# Fitting an antibody to a bacterial nucleotidyltransferase

A surface that mixes lysines, glutamates and exposed aromatic rings makes conflicting demands on a binder. Charged groups need water or a polar partner, while rings and the hydrocarbon stems of long side chains tend to favor being covered. This site on a bacterial nucleotidyltransferase posed that problem for an antibody Fv, a pair of heavy and light variable domains.

Target sequence: MNPKKRDNFLKALDSLEEAIALPIENQRDIAGIIKNFEFVYELGWKFLKAYLEDQGMESGSPKDVLTKAFQSKIINDEKIWLEIIQARNLSVHTYDRELAEKLVSNIKNDYMNSFRELKNIH

Starting antibody: VH: QVQLQQSGAELVKPGASVKISCKASGYTFTNYYINWVKQRPGKGLEWIGQIDLLDGDTNYNGKFKGKATLTADKSSSTAYMQFSSLTSEDSAVYFCARSDYFNSAFFDYWGQGTTLTVSS VL: DIQMTQTTSSLSASLGDRVSISCRASQDILNALNWYQQKPDGTVKLLIHYAIYLQSGVPSRFSGSGFGTDYSLTITNLEQEDIATYFCQQSDDWPYTFGAGTKLEIK

A model of the two together, with the target as the first chain:
């Protein structure tokens, strides 16, 4: 396993944790949370991919990585991770305040635990 | 302004190797993927693969694994695609295209294309 | 691989017309569908991403619609500059795949 990929993911997750812990006062705060979420997602699936490859598994697309991680019991909820992929695909529309606020709410309430589960991977 | 400038047309013989370049400007090179796309008349467009400029990882369409090699030089903001053991089926226009590091679902800027002709 | 089908290879219309170009995926792609324009000189531009979202700088006479397996690109008030080939592309899973294209000609 590449310890650099785990470290990069953990740093991104820490930044997202800090961002969501602060009061949201303006659009800049919302955009910052969404940008951190995008980083956490990207670095998270790359970390999973590197882990699976170290276990001798063939790696593929983000969806393939998530399916194999779920089948191997590394992650607990494949459905929530598929929702995270869709949320990341929609993140370019942060200029729409209602869409951006809904995304931030979903990050805080639904997605954070899935990212935190990846801390258990060594 | 974002720009992807590709190297010029190539005329090569079967069995040869070729390396096509894609020089990026107007943005932070390492925050994006560079994707490569093959266009043949009658065969449409085919995604070859992508290179992650942050860590250098490559991801290939299985059809092109072992055929194409993707590399990059961060200091010159240039991505490269190298083919080996060329055949006439490799004759095509090849594009580089950028996708956002945070949103890799679509290709927002494309190079002008590089025509490769493999002729015996 | 996810197959993308554009059944109309060529389409002819008049200036000012409204046209629609169809794209069908071999499986549900969850709106991960993009549209590109390739001008006669070979240059390629993104028009629509994620089925319905207009890329910055693209005229509002372009729009996308659809869900599941069936998607469309609509162009209203056709202009001379719209002469091009239009490609759909799915980004739901690797390998990313494209439709064969629909060539738009103006009488």
């Amino acid at each position: 396993m590449n310890p650099k990929k785990r470290d990069n993911f953990l740093k991104a997750l820490d930044s997202l944790e800090e961002a969501i812990a602060l009061p949201i006062e303006n659009q800049r705060d919302i955009a910052g949370i969404i940008k951190n979420f995008e980083f956490v997602y990207e670095l998270g699936w790359k970390f999973l991919k590197a882990y699976l490859e170290d276990q001798g598994m063939e790696s593929g697309s983000p969806k393939d990585v998530l399916t194999k991680a779920f089948q191997s019991k590394i992650i607990n909820d494949e459905k929530i991770w598929l929702e995270i992929i869709q949320a990341r695909n929609l993140s370019v529309h942060t200029y729409d305040r209602e869409l951006a606020e809904k995304l931030v709410s979903n990050i805080k309430n639904d997605y954070m635990n899935s990212f935190r589960e990846l801390k258990n991977i060594h | 302004q974002v720009q992807l400038q590709q190297s010029g047309a190539e005329l090569v013989k079967p069995g040869a190797s070729v390396k096509i370049s894609c020089k990026a400007s107007g943005y932070t090179f390492t925050n994006y993927y560079i994707n490569w796309v093959k266009q043949r008349p009658g065969k449409g467009l085919e995604w070859i693969g992508q290179i992650d400029l942050l860590d250098g990882d490559t991801n290939y369409n299985g059809k092109f694994k072992g055929k194409a090699t993707l590399t990059a030089d961060k200091s010159s903001s240039t991505a490269y695609m190298q083919f080996s053991s060329l055949t006439s089926e490799d004759s095509a226009v090849y594009f580089c295209a950028r996708s956002d590091y945070f949103n890799s679902a679509f290709f927002d800027y494309w190079g002008q294309g590089t025509t490769l002709t493999v002729s015996s | 691989d996810i197959q993308m089908t554009q059944t109309t290879s060529s389409l002819s219309a008049s200036l000012g017309d409204r046209v629609s170009i169809s794209c069908r995926a071999s499986q549900d792609i969850l709106n991960a569908l993009n549209w590109y324009q390739q001008k006669p000189d070979g240059t390629v531009k993104l028009l629509i991403h994620y089925a319905i979202y207009l890329q910055s700088g693209v005229p509002s006479r372009f729009s996308g619609s659809g869900f599941g397996t069936d998607y469309s690109l609509t162009i209203t008030n056709l202009e001379q500059e719209d002469i091009a080939t239009y490609f759909c592309q799915q980004s739901d899973d690797w390998p990313y795949t494209f439709g064969a294209g629909t060539k738009l000609e103006i009488k």

Every structure and every change in binding described here was predicted by computation, and none was measured. Residues are numbered sequentially along each chain, with no antibody numbering scheme. At each step, a script made substitutions in the parent, meaning the best design so far.

In the starting model, the heavy chain faced a helical patch, where heavy Tyr33 hydrogen-bonded to target Glu42 and Lys46, and heavy Asp52 and Asp57 formed salt bridges with target Lys46 and Lys5, respectively. The light chain covered the regions around target Pro62 and His93.

## The heavy CDR3 loop

The first step put arginine in place of heavy Tyr101, in CDR3, and the design was predicted to bind better. The tyrosine had rested on target Phe39 and Glu42 and hydrogen-bonded to Lys46. Arginine gave that up and brought a positive charge near the lysine, so the local contacts did not explain the gain, although light Leu30 did settle against target Gln86 elsewhere. This design became the parent.

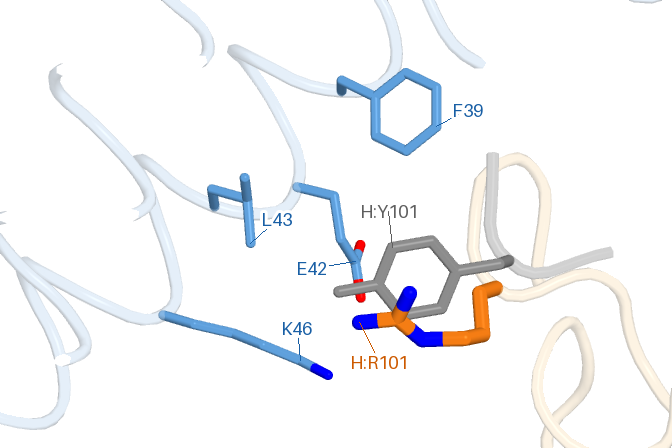
Arginine (orange) in place of heavy Tyr101 (gray), with target Phe39, Glu42, Leu43 and Lys46 in blue. In every panel, a dashed line is a polar contact in that particular model; the text follows the consensus of the predictions, so the two can differ.

Next came proline in place of heavy Ser104, threonine in place of heavy Ala105, and threonine in place of light Ile52 in CDR2. Predicted binding improved, and all three were kept. The heavy residues only grazed the target around Arg88 and Asn89, before and after, and light position 52 had no lasting contact. Proline and the branched threonine may have stiffened CDR3, but no substitution could be credited individually.

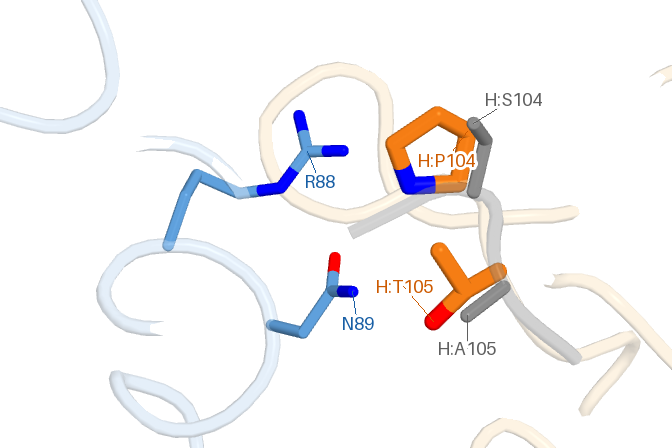
Proline in place of heavy Ser104 and threonine in place of heavy Ala105, beside target Arg88 and Asn89.

## The light chain near target Lys63 and Gln86

Tyrosine in place of light Leu30, in CDR1, left predicted binding about the same, and the parent stayed. Both side chains merely brushed target Lys63 and Gln86, so the larger ring found no extra surface to cover.

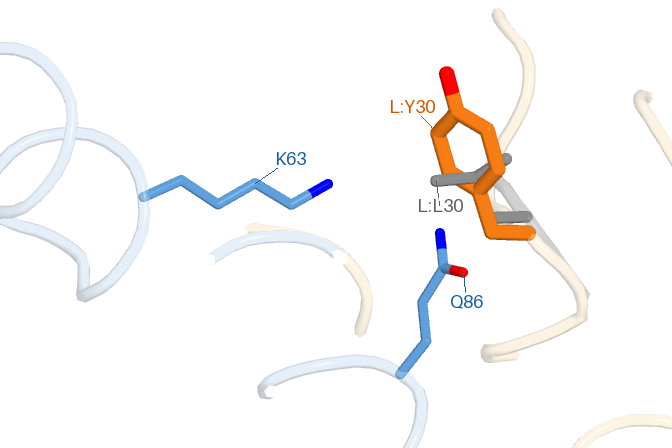
Tyrosine in place of light Leu30, with target Lys63 and Gln86.

With isoleucine in place of light Leu30 and threonine in place of light Asp92, in CDR3, the antibody was predicted to bind worse. Isoleucine lay against target Gln86, but neutral threonine could not reproduce the aspartate's salt bridge to target Lys63. That lost charge pair seemed the likelier cause, and neither substitution was retained.

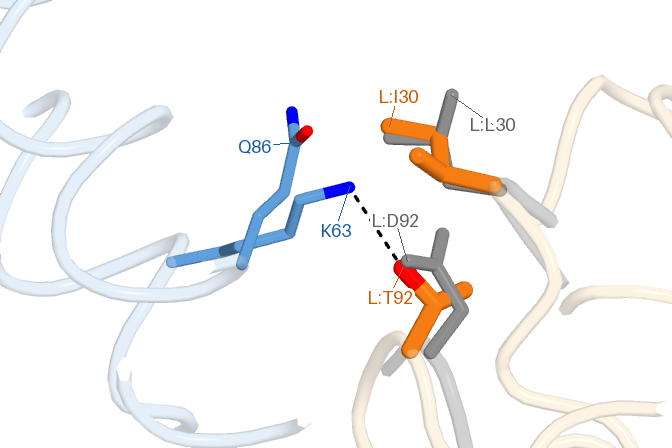
Isoleucine in place of light Leu30 and threonine in place of light Asp92, near target Lys63 and Gln86.

## Around the helix carrying target Lys46

The next step combined aspartate in place of heavy Asn31, in CDR1, with tyrosine in place of both heavy Arg101 and heavy Phe102. Predicted binding was essentially unchanged, and the parent was kept. Position 31 made no stable contact either way. The restored Tyr101 covered target Phe39, Glu42 and Leu43 and regained its hydrogen bond to Lys46. Heavy Tyr102 reached target Lys35 but lacked the phenylalanine's backbone hydrogen bond to Arg88, which heavy Pro104 now leaned on. A fuller-looking interface brought no clear benefit.

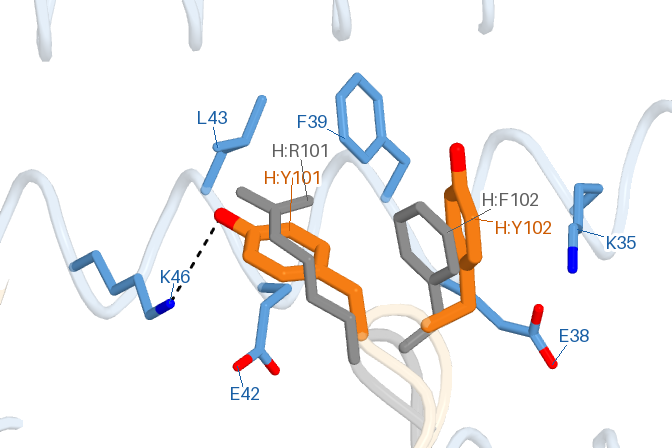
Tyrosines in place of heavy Arg101 and Phe102, with target Lys35, Glu38, Phe39, Glu42, Leu43 and Lys46.

A design with tyrosine in place of heavy Asp52 in CDR2, proline in place of heavy Arg101, and arginine in place of light Asp93 in CDR3 was predicted to bind far worse and was dropped. It could not be placed reliably on the target, leaving only the old contacts as clues. Heavy Asp52 had paired with target Lys46, while light Asp93 had hydrogen-bonded to target Ser61 and lain against Lys63. Removing acids beside lysines was plausibly costly, and proline may also have distorted the loop.

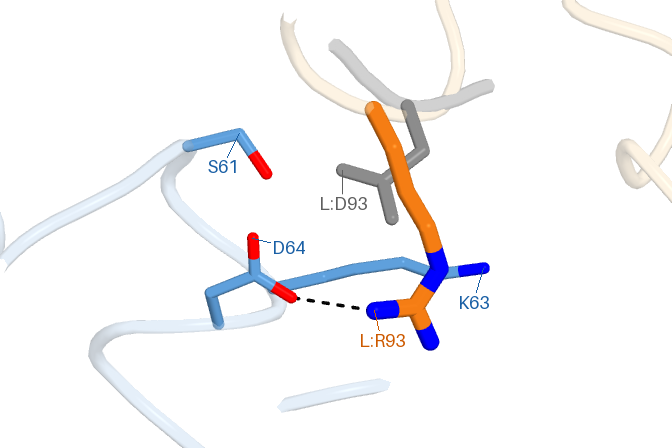
Arginine in place of light Asp93, with target Ser61, Lys63 and Asp64.

## The CDR3 loops of both chains

Threonine in place of heavy Asn103 made no appreciable difference to predicted binding and was not adopted. Asparagine had hydrogen-bonded to the backbone of target Arg88 and Asn89, whereas threonine nestled against Glu38, Arg88 and Val92. Added packing apparently offset the lost hydrogen bonds.

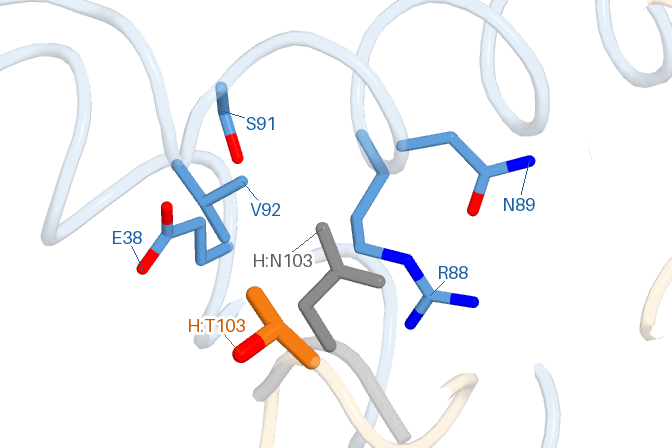
Threonine in place of heavy Asn103, among target Glu38, Arg88, Asn89, Ser91 and Val92.

Tyrosine in place of heavy Arg101 returned alongside valine in place of light Leu33 and tyrosine in place of light Trp94. This combination was predicted to bind far worse, so the parent stood. The tryptophan had spanned target Trp45, Gly60, Ser61 and Pro62, and the smaller tyrosine no longer reached Trp45, a plausible source of the loss. However, heavy Tyr101 also met target Phe39 and Glu42 without bonding to Lys46, and light Val33, though without steady target contact, could have altered the support for CDR1. A new contact between heavy Phe102 and target Lys35 did not rescue the design.

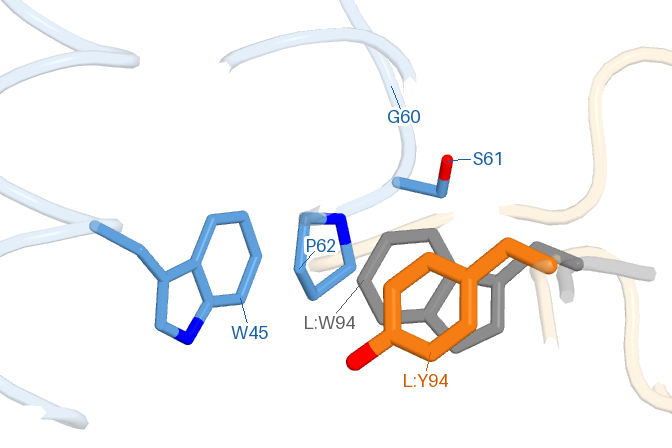
Tyrosine in place of light Trp94, with target Trp45, Gly60, Ser61 and Pro62.

Another step brought glutamine in place of heavy Arg101, aspartate in place of heavy Phe106, and glutamate in place of light Asp93. Predicted binding was far worse, and the set was discarded. No trustworthy model of the complex emerged. The phenylalanine had covered target Val92, a nonpolar neighbor ill suited to a carboxylate, and the longer glutamate may have disturbed the hydrogen bond to target Ser61. Their effects could not be separated from that of losing the arginine.

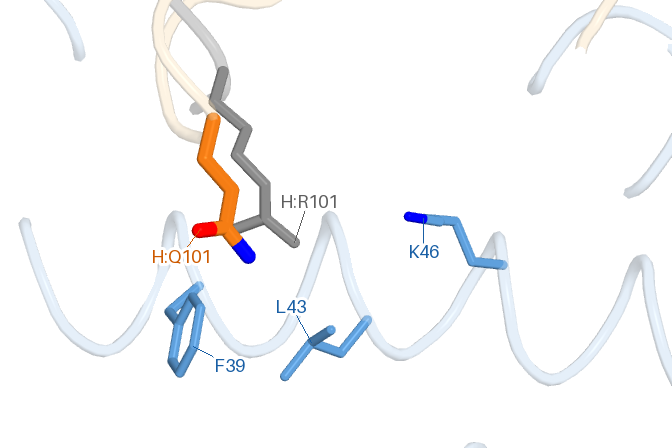
Glutamine in place of heavy Arg101, with target Phe39, Leu43 and Lys46.

## Heavy CDR2 and the surrounding loops

Phenylalanine in place of heavy Leu54, in CDR2, together with valine in place of light Ala32, in CDR1, gave a design predicted to bind better, which became the parent. Neither old residue had held a contact with the target. The larger replacements just reached it, phenylalanine at Asn8 and valine at Asn89. They may have filled space at the margins, although such faint contacts explained little.

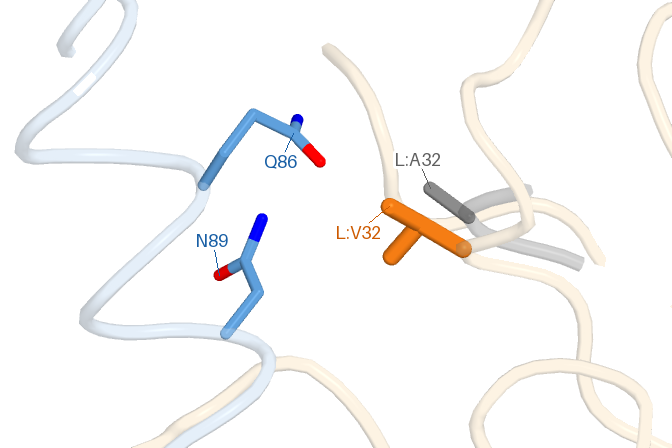
Valine in place of light Ala32, near target Gln86 and Asn89.

Pairing tyrosine in place of heavy Phe102 with serine in place of light Asp92 made predicted binding worse, and both were set aside. The tyrosine kept the ring's contacts with target Glu38 and Phe39 and added Lys35. Serine hydrogen-bonded to target Lys63 but offered no opposing charge. Like the earlier threonine, it suggested that a neutral hydroxyl was a poor exchange for this salt bridge.

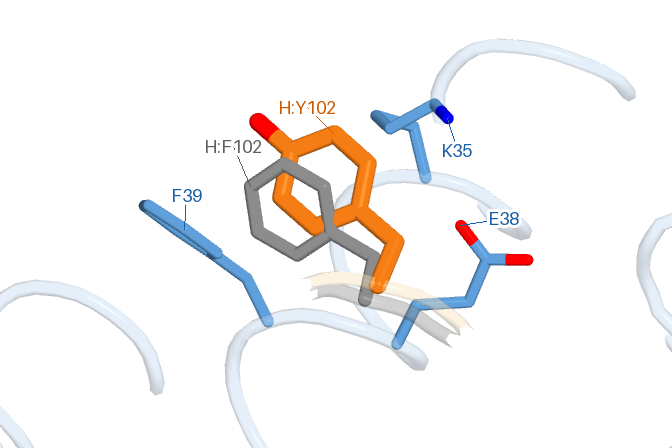
Tyrosine in place of heavy Phe102, with target Lys35, Glu38 and Phe39.

Tryptophan in place of heavy Asp57, in CDR2, came with serine in place of light His49, in the framework. The result was predicted to bind worse and was not carried forward. Tryptophan lay against target Trp45 and Lys46, but the salt bridge to Lys5 disappeared, as did one between heavy Asp55 and target Lys46. Serine exchanged packing against target His93 for a hydrogen bond, and light Asp93 slipped off target Lys63. The added aromatic surface probably failed to repay those losses.

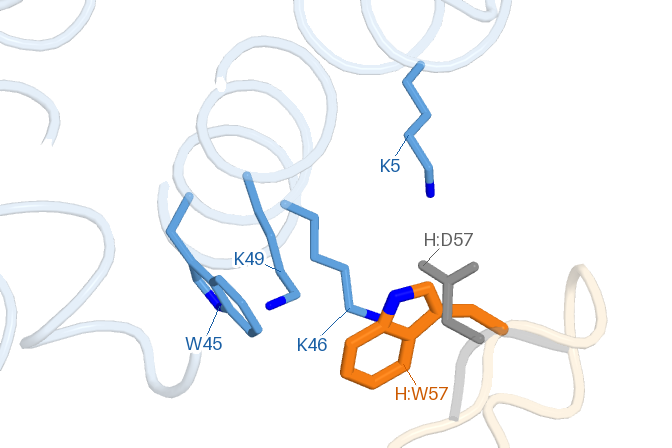
Tryptophan in place of heavy Asp57, with target Lys5, Trp45, Lys46 and Lys49.

With methionine in place of heavy Asp55 and glycine in place of heavy Asn103, predicted binding worsened, leaving the parent unchanged. Methionine surrendered salt bridges to target Lys5 and Lys46 for a glancing contact with Asn8. Glycine made a backbone hydrogen bond to target Arg88 but lost the asparagine's packing there and its bond to Asn89, and it may have loosened the loop. Elsewhere, heavy Pro104 met target Asn89, and target His93 traded contact with light His49 for a hydrogen bond to light Tyr53.

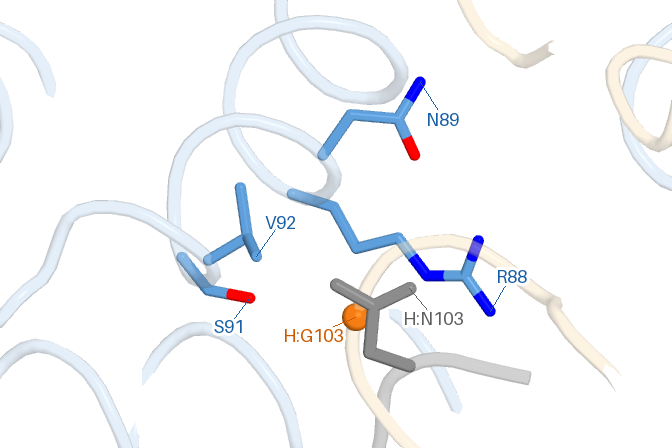
Glycine in place of heavy Asn103, with target Arg88, Asn89, Ser91 and Val92.

Tyrosine in place of both heavy Asp55 and heavy Phe102 produced a design predicted to bind better, and both substitutions were kept. Like methionine, Tyr55 gave up the salt bridges, but it lay against target Lys5, Leu43 and Lys46 and hydrogen-bonded to Asn8. A tyrosine can cover lysine stems while still offering a polar tip. Heavy Tyr102 added target Glu42 to the contacts with Glu38 and Phe39. Since earlier designs containing Tyr102 had not improved, Tyr55 seemed the likelier contributor, though neither was tested alone.

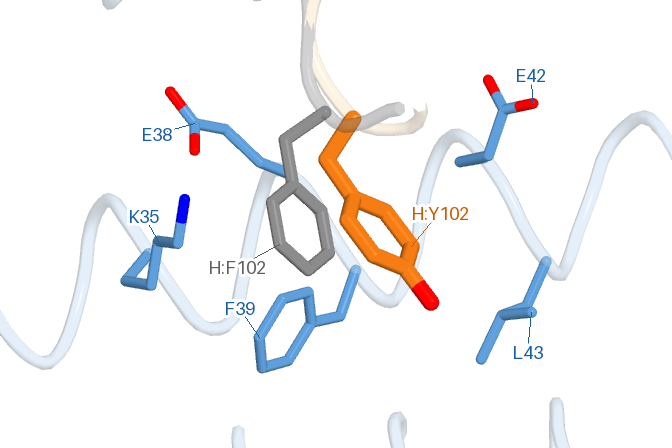
Tyrosine in place of heavy Phe102, with target Lys35, Glu38, Phe39, Glu42 and Leu43.

## The whole interface

That design was the best overall, with a confidently modelled interface, and it was predicted to bind far better than the start. It carried heavy Phe54, Tyr55, Arg101, Tyr102, Pro104 and Thr105, plus light Val32 and Thr52.

Final antibody: VH: QVQLQQSGAELVKPGASVKISCKASGYTFTNYYINWVKQRPGKGLEWIGQIDLFYGDTNYNGKFKGKATLTADKSSSTAYMQFSSLTSEDSAVYFCARSDRYNPTFFDYWGQGTTLTVSS VL: DIQMTQTTSSLSASLGDRVSISCRASQDILNVLNWYQQKPDGTVKLLIHYATYLQSGVPSRFSGSGFGTDYSLTITNLEQEDIATYFCQQSDDWPYTFGAGTKLEIK

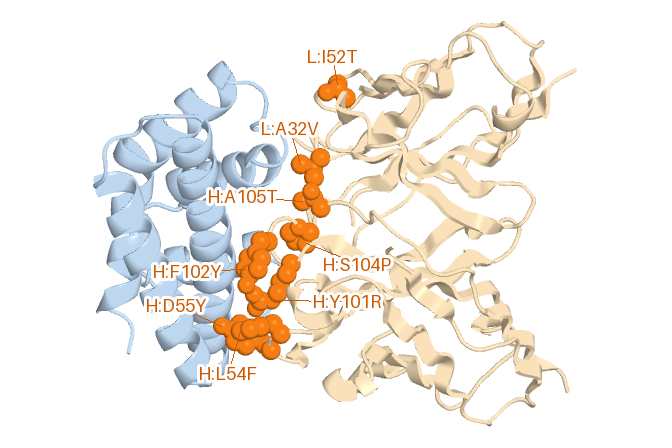
The final complex, with the target pale blue, the antibody pale orange and the side chains that differ from the start as orange spheres.

The predictions favored acids facing the target's lysines: heavy Asp52 at Lys46, heavy Asp57 at Lys5 and light Asp92 at Lys63. Hydrogen bonds supported them, from heavy Tyr33 to target Glu42 and Lys46, and from light Asp93 to target Ser61. Aromatic rings supplied the cover, with light Trp94 at target Trp45 and Pro62, light His49, Tyr50 and Tyr53 around target His93, heavy Tyr102 at target Phe39, and heavy Phe106 at target Val92. Heavy position 103 accepted asparagine or threonine, while arginine at heavy 101 was favored for reasons the contacts left open.

Designs that shrank light Trp94, put a charge at heavy 106 or removed those acids were disfavored, although each carried other substitutions too. The only improvement that sacrificed salt bridges had tyrosine at heavy 55, where the new side chain offered both broad packing and a hydrogen bond in return.